# Nanobody mutations against a zinc-finger-containing protein

The target is a zinc-finger-containing protein from Pseudomonadota.

Target sequence: MPVPTACPYCEGPVALVNNREIYGREYGAWPYAYRCAPCDAMVGLHPATDLPLGTLANKQLRAARAVSKQLFHSVKDRFGFTRSQAYEWLALQMGIPKAECHFGWFDLERCAQAGAVCKEVRRG

Starting nanobody, numbered sequentially rather than by an antibody scheme: EVQLVESGGGLVQAGGSLRLSCAASGSSISINVVGWYRQAPGKQRVVVASISPSGSTLYSNSVKGRFTISRDNAKNTVYLQMNSLKPEDTAVYYCWLLPKSGTSYWGQGTQVTVSS

Co-folded model of the target and the binder:
Amino acid sequence: MPVPTACPYCEGPVALVNNREIYGREYGAWPYAYRCAPCDAMVGLHPATDLPLGTLANKQLRAARAVSKQLFHSVKDRFGFTRSQAYEWLALQMGIPKAECHFGWFDLERCAQAGAVCKEVRRG
Amino acid sequence: EVQLVESGGGLVQAGGSLRLSCAASGSSISINVVGWYRQAPGKQRVVVASISPSGSTLYSNSVKGRFTISRDNAKNTVYLQMNSLKPEDTAVYYCWLLPKSGTSYWGQGTQVTVSS
Repeated sequence: MPVPTACPYCEGPVALVNNREIYGREYGAWPYAYRCAPCDAMVGLHPATDLPLGTLANKQLRAARAVSKQLFHSVKDRFGFTRSQAYEWLALQMGIPKAECHFGWFDLERCAQAGAVCKEVRRG
Repeated sequence: EVQLVESGGGLVQAGGSLRLSCAASGSSISINVVGWYRQAPGKQRVVVASISPSGSTLYSNSVKGRFTISRDNAKNTVYLQMNSLKPEDTAVYYCWLLPKSGTSYWGQGTQVTVSS
């Protein structure tokens, strides 16, 4: 996952910051993020690395990722999928390769698609 | 080698019923997620129904209440009872087996055609 150097929203600089600059206090054991302050776009890092967890996301995209992922976990838990089974199922429903089925990489369209396919199924 | 063989497809009038069967070999359906997907002309393959090792079932909203998935672990066979069929149910129906590893196995498919 490449380190972001330019904001996808404004093309401006992206800084590596301690997350207390965002939240007023440190959160977590690895409290760093890549951030574009004007766009309020950010992404966290894998612990003990400089590698981003996903693509830089503004507030709208972060919310869409969170909501769609929660719907997905609800399907996984209610049906009793393993993590690997759940992601295979989701990728099949979305018509994308399993390797691209990562919420940290989803744009708004993929978040909406993931949410929709999770809403289209019911437990028997 | 995992093999899945579907049967029971055909032509049926709207409002009718069909029962699909899928005989599995090379792996036990009792320890896998198994189910049915369908692919209508010009569309992507989408889930119809699945059943977990514990017996939990999952249905797409479009078939809930009309279709019933079941299995016979002793025969290593999964079934799809399809009632109140609509023309929109016309598709190739594929048997699907999903081990804990998350690698899908597919049958060759059976055609279901629902005439108005």

Every structure and outcome here is a computational prediction of the interface, and none is a laboratory measurement.

## Step 1: serine 101 to aspartate

Changing serine 101 to aspartate in CDR3 is predicted to be helpful, and this variant becomes the reference. Both side chains only graze the target's Ser84 and Lys98. Elsewhere, the binder's Asn61 stops resting on target Arg122, and the binder's Lys64 sits close to that like charge. These contacts do not explain the gain, though a negative charge near Lys98 may be favorable even without a salt bridge.

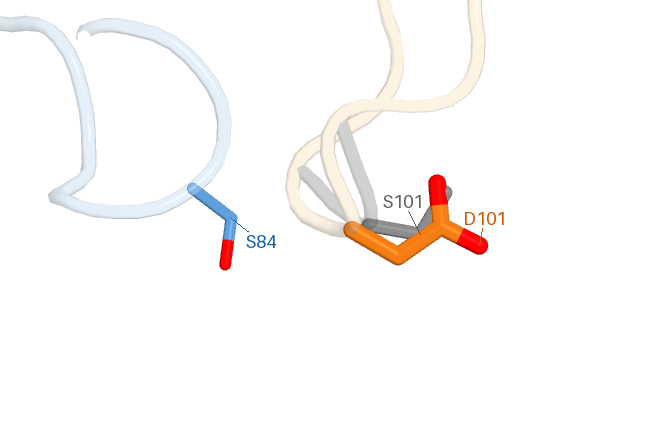
Serine 101 to aspartate near target Ser84, with the old side chain in gray, the new one in orange and target residues in blue. Here and below, any dashes link polar atoms that lie close in one sampled model; a bond that most other predictions lack is treated as absent in the text.

## Step 2: leucine 58 to glutamate

In CDR2, leucine 58 to glutamate is predicted to be very harmful, so leucine stays. Leu58 lies against the target's Phe79, Val121 and Arg122. Glutamate keeps Val121 and hydrogen-bonds to target Trp89, but gives up Phe79 and Arg122. The binder's Val33 and Ser50 also leave Phe79, and its Val47 loses a backbone hydrogen bond to target Gln93. The new bond probably cannot repay the cost of placing a carboxylate among hydrophobic side chains.

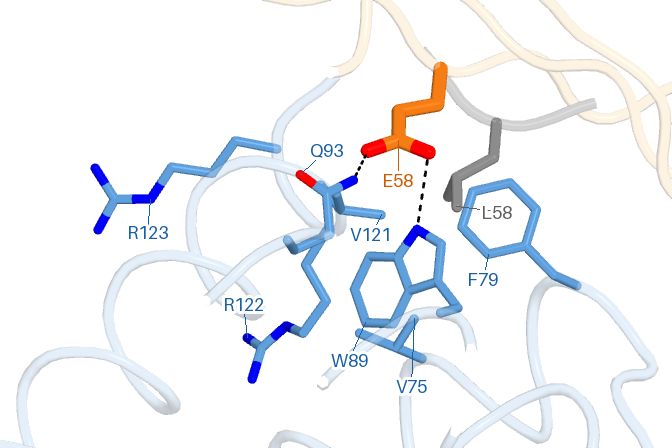
Leucine 58 to glutamate, with target Phe79, Trp89, Val121 and Arg122.

## Step 3: aspartate 101 to lysine

Reversing the charge in CDR3, aspartate 101 to lysine, is predicted to be strongly harmful and is dropped. The nanobody can no longer be placed reliably, so there are no new contacts to read. Repulsion from target Lys98 would fit the order seen here, with aspartate ahead of serine and lysine far behind.

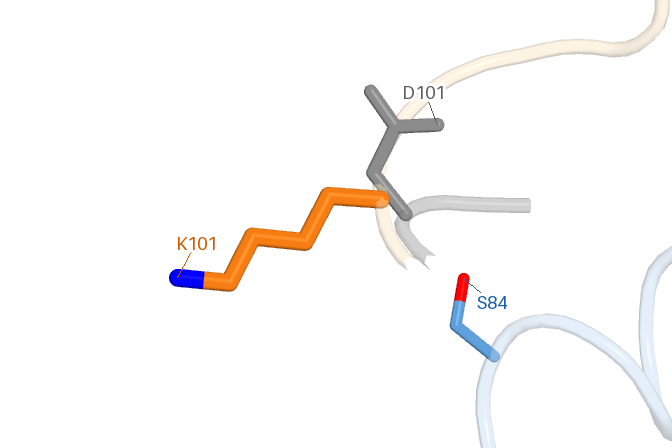
Aspartate 101 to lysine beside target Ser84.

## Step 4: threonine 57 to glutamine

Threonine 57 to glutamine, in CDR2, is predicted to be harmless but brings no clear gain, and the reference keeps threonine. Thr57 hydrogen-bonds to the backbone of the target's terminal Gly124 through both its main chain and its side chain. Glutamine preserves only the main-chain bond, which suggests that the threonine hydroxyl is dispensable.

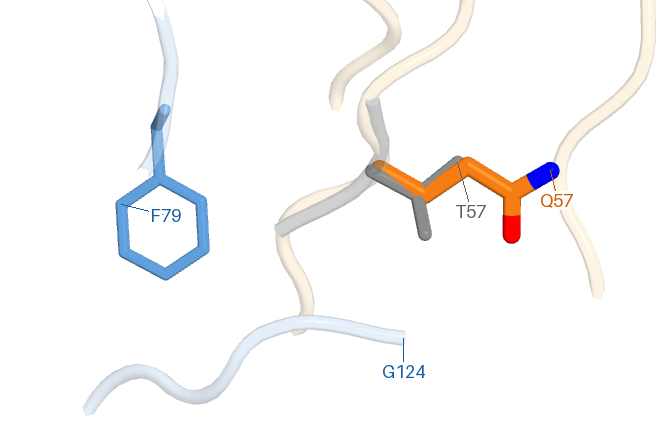
Threonine 57 to glutamine, with target Phe79 and Gly124.

## Step 5: tyrosine 59 to valine

Replacing tyrosine 59 with valine in CDR2 is predicted to be harmful, and tyrosine remains. Valine still pairs its backbone with target Arg122 and touches target Gly124. Around it, the binder's Leu58 loses Arg122, Lys64 loses its hydrogen bond to the target's Arg123 backbone, and Asn61 gains one to the target's Glu120 backbone. A short, branched side chain may support this stretch less well than a ring does.

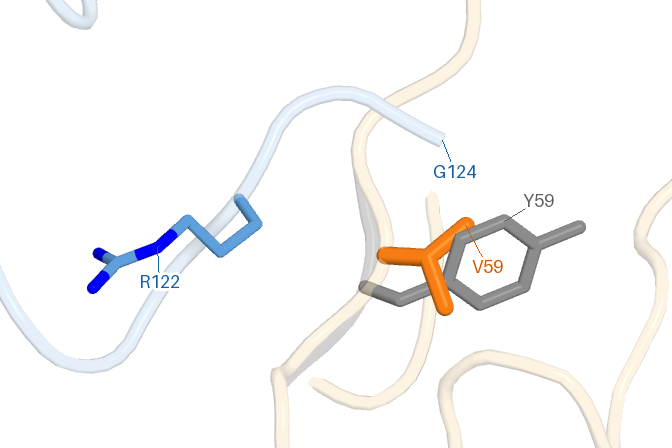
Tyrosine 59 to valine, with target Arg122 and Gly124.

## Step 6: lysine 100 to tyrosine

The CDR3 mutation lysine 100 to tyrosine is predicted to be harmful and is not kept. Either residue leans on target Thr82 and hydrogen-bonds to it through the backbone. The only other difference is that the binder's Lys64 moves away from target Arg122, which should if anything ease repulsion. The contacts leave this result unexplained.

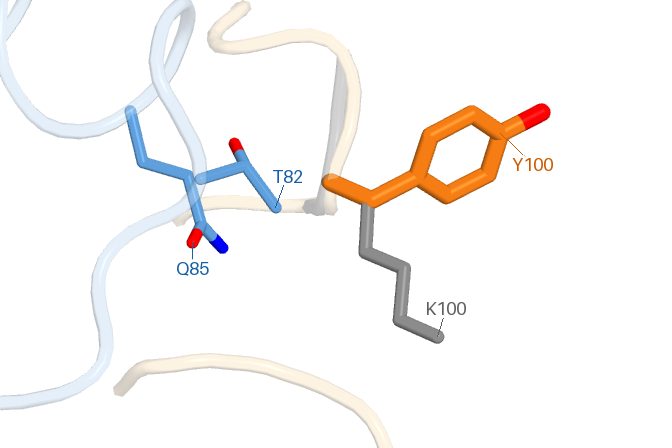
Lysine 100 to tyrosine, with target Thr82 and Gln85.

## Step 7: leucine 58 to tyrosine

Leucine 58 to tyrosine is predicted to be severely harmful, leaving the reference unchanged. The complex has no dependable arrangement with this mutation. Leucine fits among the target's Phe79, Val121 and Arg122, and a long, rigid ring with a polar tip is probably hard to accommodate there.

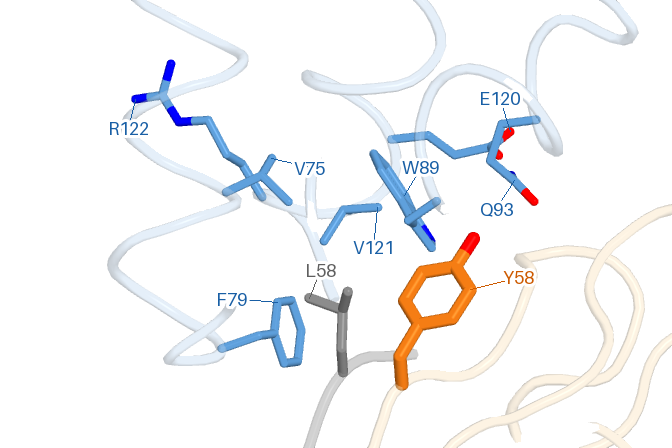
Leucine 58 to tyrosine, with target Phe79, Trp89, Val121 and Arg122.

## Step 8: tyrosine 59 to threonine

Mutating tyrosine 59 to threonine is predicted to be harmful, and the variant is set aside. Backbone pairing with target Arg122 survives, but the contact with target Gly124 goes, as does the bond from binder Lys64 to target Arg123. The binder's Asn61 and Ser62 gain hydrogen bonds to target Glu120, apparently without making up the difference. As with valine, a small branched residue seems a poor substitute for the ring.

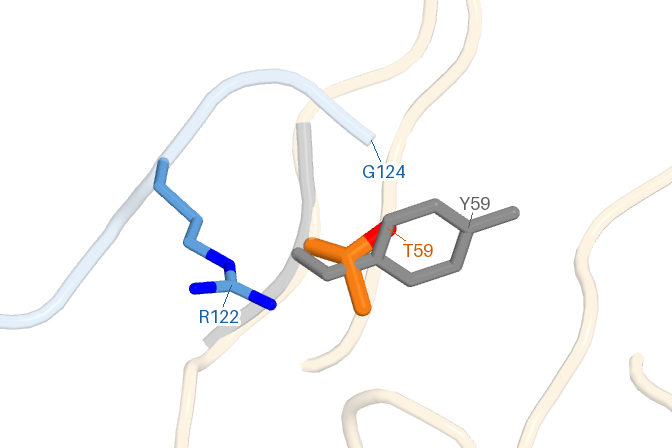
Tyrosine 59 to threonine, with target Arg122 and Gly124.

## Step 9: leucine 98 to histidine

In CDR3, leucine 98 to histidine is predicted to be very harmful, so leucine is retained. The binder's Leu98 rests on Gln85 and Glu88 of a target helix, with its backbone hydrogen-bonded to Gln85. With histidine, the binding mode becomes uncertain. Polar residues such as glutamine and glutamate have nonpolar stems, and leucine may cover these better than a flat, polar ring can.

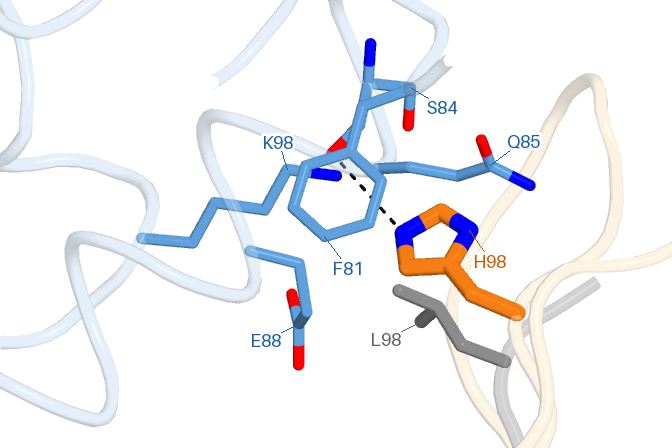
Leucine 98 to histidine, with target Phe81, Gln85 and Glu88.

## Step 10: serine 52 to phenylalanine

Serine 52 to phenylalanine, in CDR2, is predicted to be strongly harmful and is discarded. Ser52 sits against target Phe79, so aromatic stacking might seem possible, yet no trustworthy complex emerges. The likely reason is that serine already reaches the target's ring, leaving little room for another.

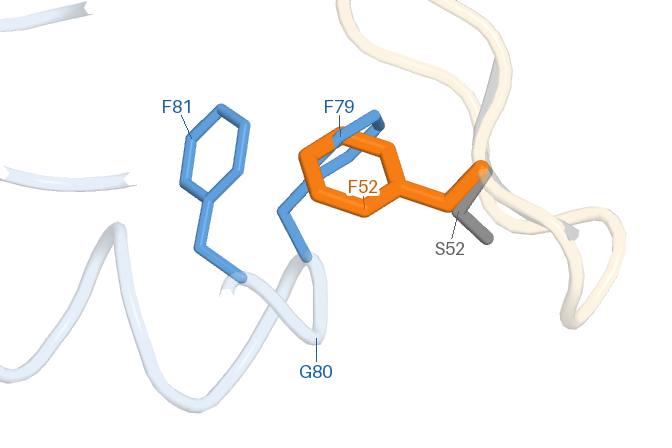
Serine 52 to phenylalanine, overlaid on the earlier design's pose, with target Phe79, Gly80 and Phe81.

## Step 11: tyrosine 59 to phenylalanine

Changing tyrosine 59 to phenylalanine is predicted to be helpful, and it joins Asp101 in the new reference. Phe59 keeps the backbone pairing with target Arg122 and the contact with target Gly124. The binder's Val33, Ser50 and Ser52 all lose touch with target Phe79, so the contacts do not account for the improvement. Taken with valine and threonine, the result suggests that this position wants the ring and does better without the hydroxyl.

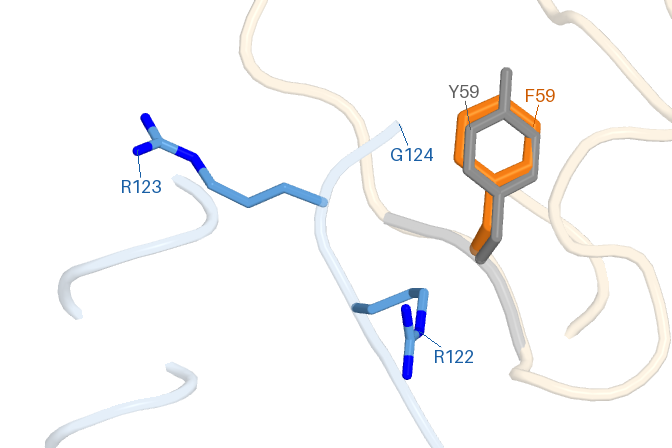
Tyrosine 59 to phenylalanine, with target Arg122, Arg123 and Gly124.

## Step 12: serine 104 to arginine

The CDR3 mutation serine 104 to arginine is predicted to be severely harmful, and serine stays. Ser104 hydrogen-bonds to target Glu88. Arginine could in principle form a salt bridge there, but the nanobody's position becomes poorly defined. It may simply be too long for a gap that serine already spans.

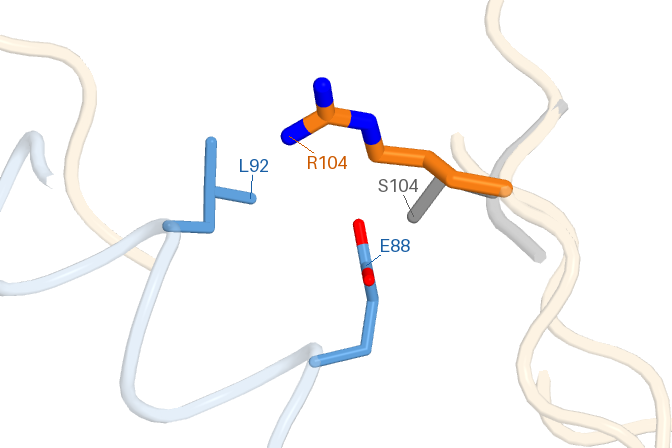
Serine 104 to arginine, with target Glu88 and Leu92.

## Step 13: leucine 98 to asparagine

Swapping leucine 98 for asparagine is predicted to be very harmful, and the reference stands. No credible complex remains to compare with leucine's seat on target Gln85 and Glu88. Asparagine branches much as leucine does, so its polar amide is a more likely problem than bulk.

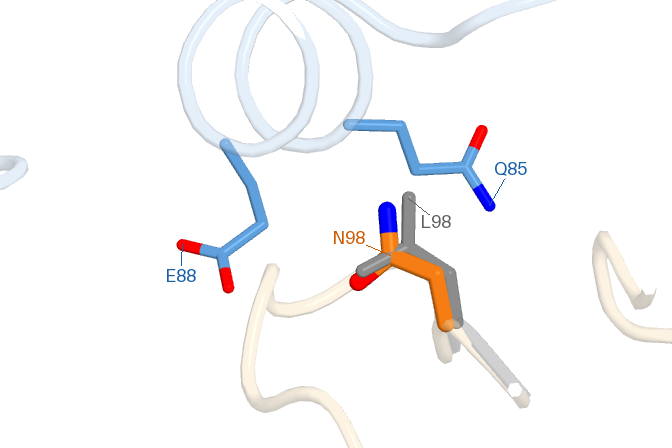
Leucine 98 to asparagine, overlaid on the earlier design's pose, with target Gln85 and Glu88.

## Step 14: leucine 98 to arginine

Leucine 98 to arginine is predicted to be strongly harmful and is not carried forward. Although target Glu88 offers an opposite charge, the prediction does not settle on a binding mode. Leucine's compact, nonpolar fit against the helix seems to matter more than a possible ion pair.

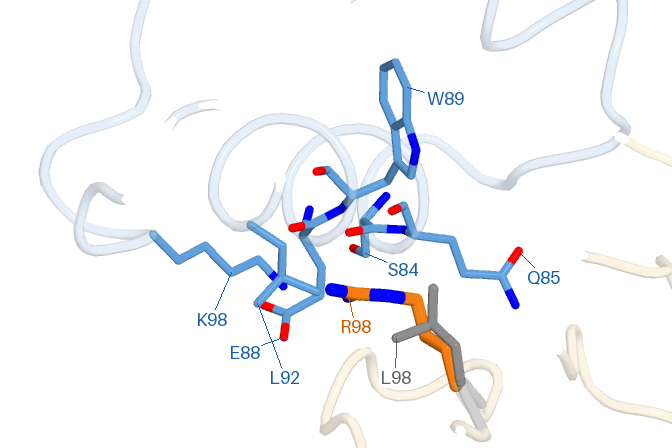
Leucine 98 to arginine, overlaid on the earlier design's pose, with target Gln85, Glu88, Trp89 and Leu92.

## Step 15: leucine 58 to phenylalanine

Replacing leucine 58 with phenylalanine is predicted to be very harmful, so Leu58 remains. In the current reference, leucine touches the target's Phe79, Phe81 and Val121, and the ring keeps all but Phe81. The binder also loses hydrogen bonds to the target backbone, from Phe59 to Arg122, Thr57 to Gly124 and Gln44 to Gln93, while Lys64 gains one to Arg123. The larger side chain probably pushes CDR2 off the target's terminal strand. With glutamate and tyrosine also faring badly, the site appears to need leucine's shape as well as its hydrophobicity.

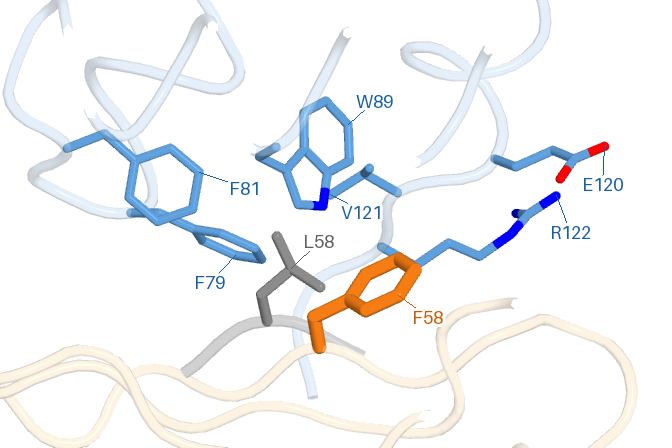
Leucine 58 to phenylalanine, with target Phe79, Phe81, Val121 and Arg122.

## Step 16: glycine 102 to glutamate

In CDR3, glycine 102 to glutamate is predicted to be severely harmful and is dropped. The backbone of Gly102 hydrogen-bonds to target Lys98, but adding an acidic side chain leaves the complex unresolved. The loop may need a conformation, or a close approach, that only glycine readily allows. The benefit of an acid at position 101 does not extend to its neighbor.

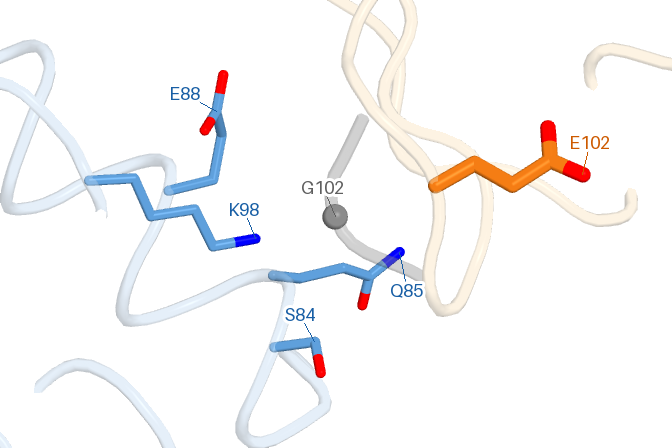
Glycine 102 to glutamate, overlaid on the earlier design's pose, with target Ser84, Gln85, Glu88 and Lys98.

## Step 17: valine 33 to leucine

Valine 33 to leucine, in CDR1, is predicted to be strongly harmful, and valine is kept. Val33 lies against target Phe81 in the reference, whereas the leucine variant cannot be positioned with any certainty. Both residues are hydrophobic, so the extra length or different branching is the probable cause.

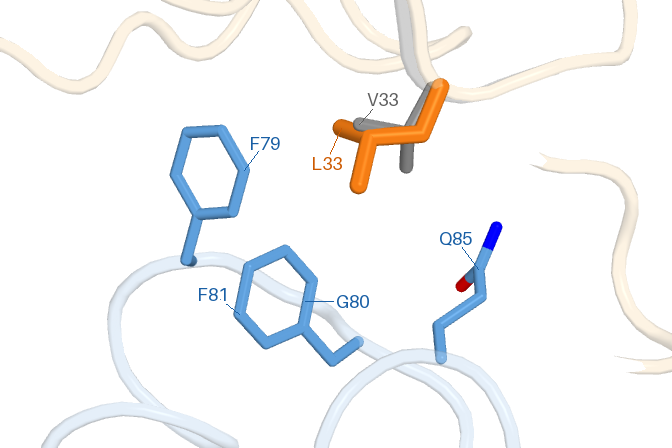
Valine 33 to leucine, with target Phe79, Phe81 and Gln85.

## Step 18: serine 50 to methionine

Mutating serine 50 to methionine in CDR2 is predicted to be helpful, and this design becomes the reference. Serine only brushes target Phe81, while methionine nestles against the target's Phe79, Phe81 and Trp89. The binder's Val33 and Ser52 regain Phe79 and Leu58 regains target Arg122, although Val47 loses its backbone hydrogen bond to target Gln93. A flexible, sulfur-containing side chain suits aromatic surroundings, and here it appears to fill space that serine leaves empty.

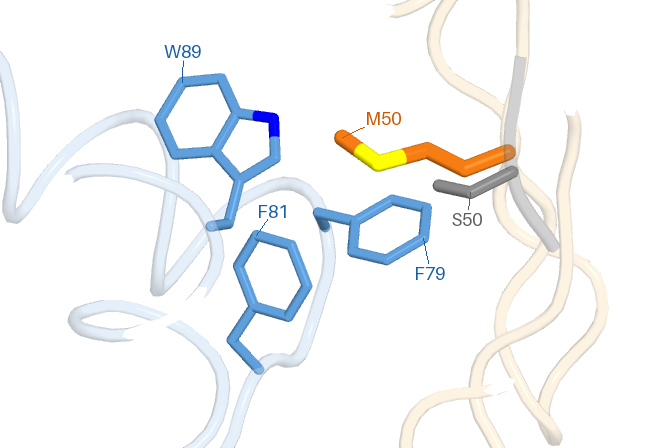
Serine 50 to methionine, with target Phe79, Phe81 and Trp89.

## Step 19: leucine 98 to tyrosine

Leucine 98 to tyrosine is predicted to be very harmful, and the reference keeps leucine. As with histidine, asparagine and arginine, no reliable complex replaces the one in which leucine rests on target Gln85 and Glu88. All of these substitutes add polar groups and most add bulk, which points to a snug, nonpolar seat.

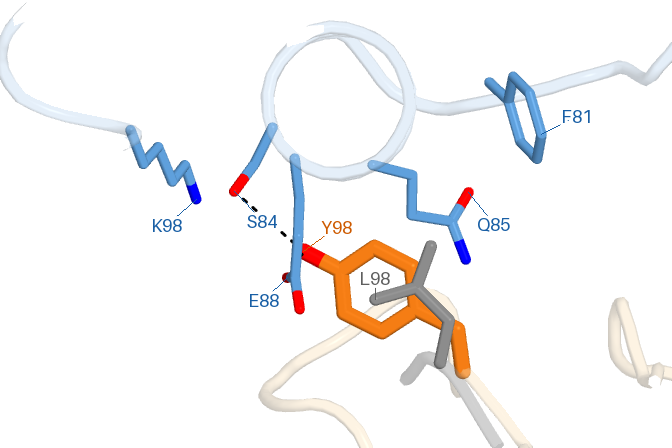
Leucine 98 to tyrosine, with target Phe81, Gln85 and Glu88.

## Serine 50 to methionine, tyrosine 59 to phenylalanine and serine 101 to aspartate together

The best design overall carries these three mutations. It is predicted to be far better than the starting nanobody, and its interface is modelled with confidence.

Final sequence: EVQLVESGGGLVQAGGSLRLSCAASGSSISINVVGWYRQAPGKQRVVVAMISPSGSTLFSNSVKGRFTISRDNAKNTVYLQMNSLKPEDTAVYYCWLLPKDGTSYWGQGTQVTVSS

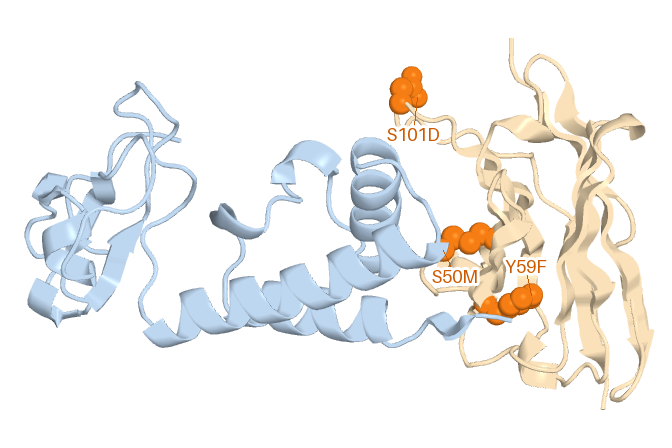
The whole final complex, with the target in pale blue, the binder in pale orange and the side chains that differ from the start as orange spheres.

## What the predictions favor for this target

The predictions favor closely fitted, mostly nonpolar side chains over the target's aromatic cluster of Phe79, Phe81 and Trp89. On the binder, that means methionine at 50, leucine at 58, valine at 33 and a small residue such as serine at 52. Extra size helps at 50, where there seems to be room, but is strongly disfavored at 33, 52 and 58.

Along the target's terminal strand, the binder's residues 59 and 61 pair through the backbone with Arg122 and Glu120. Phenylalanine is the preferred residue among those tried at 59, while 57 accepts threonine or glutamine. The binder's framework residues Tyr37, Gln44, Val47, Trp96 and Trp106 cover the target's Leu92 and Gln93, though none is tested by mutation.

In CDR3, the predictions favor leucine at 98 against the target's Gln85 and Glu88, lysine over tyrosine at 100, aspartate at 101 near target Lys98, glycine at 102, and serine at 104 to hydrogen-bond with Glu88. They argue against a positive charge at 101, an acid at 58, short branched residues at 59, and polar or bulky replacements at 98. They also disfavor adding charge merely because an opposite charge lies nearby, as at 98, 102 and 104, where fit appears to come first.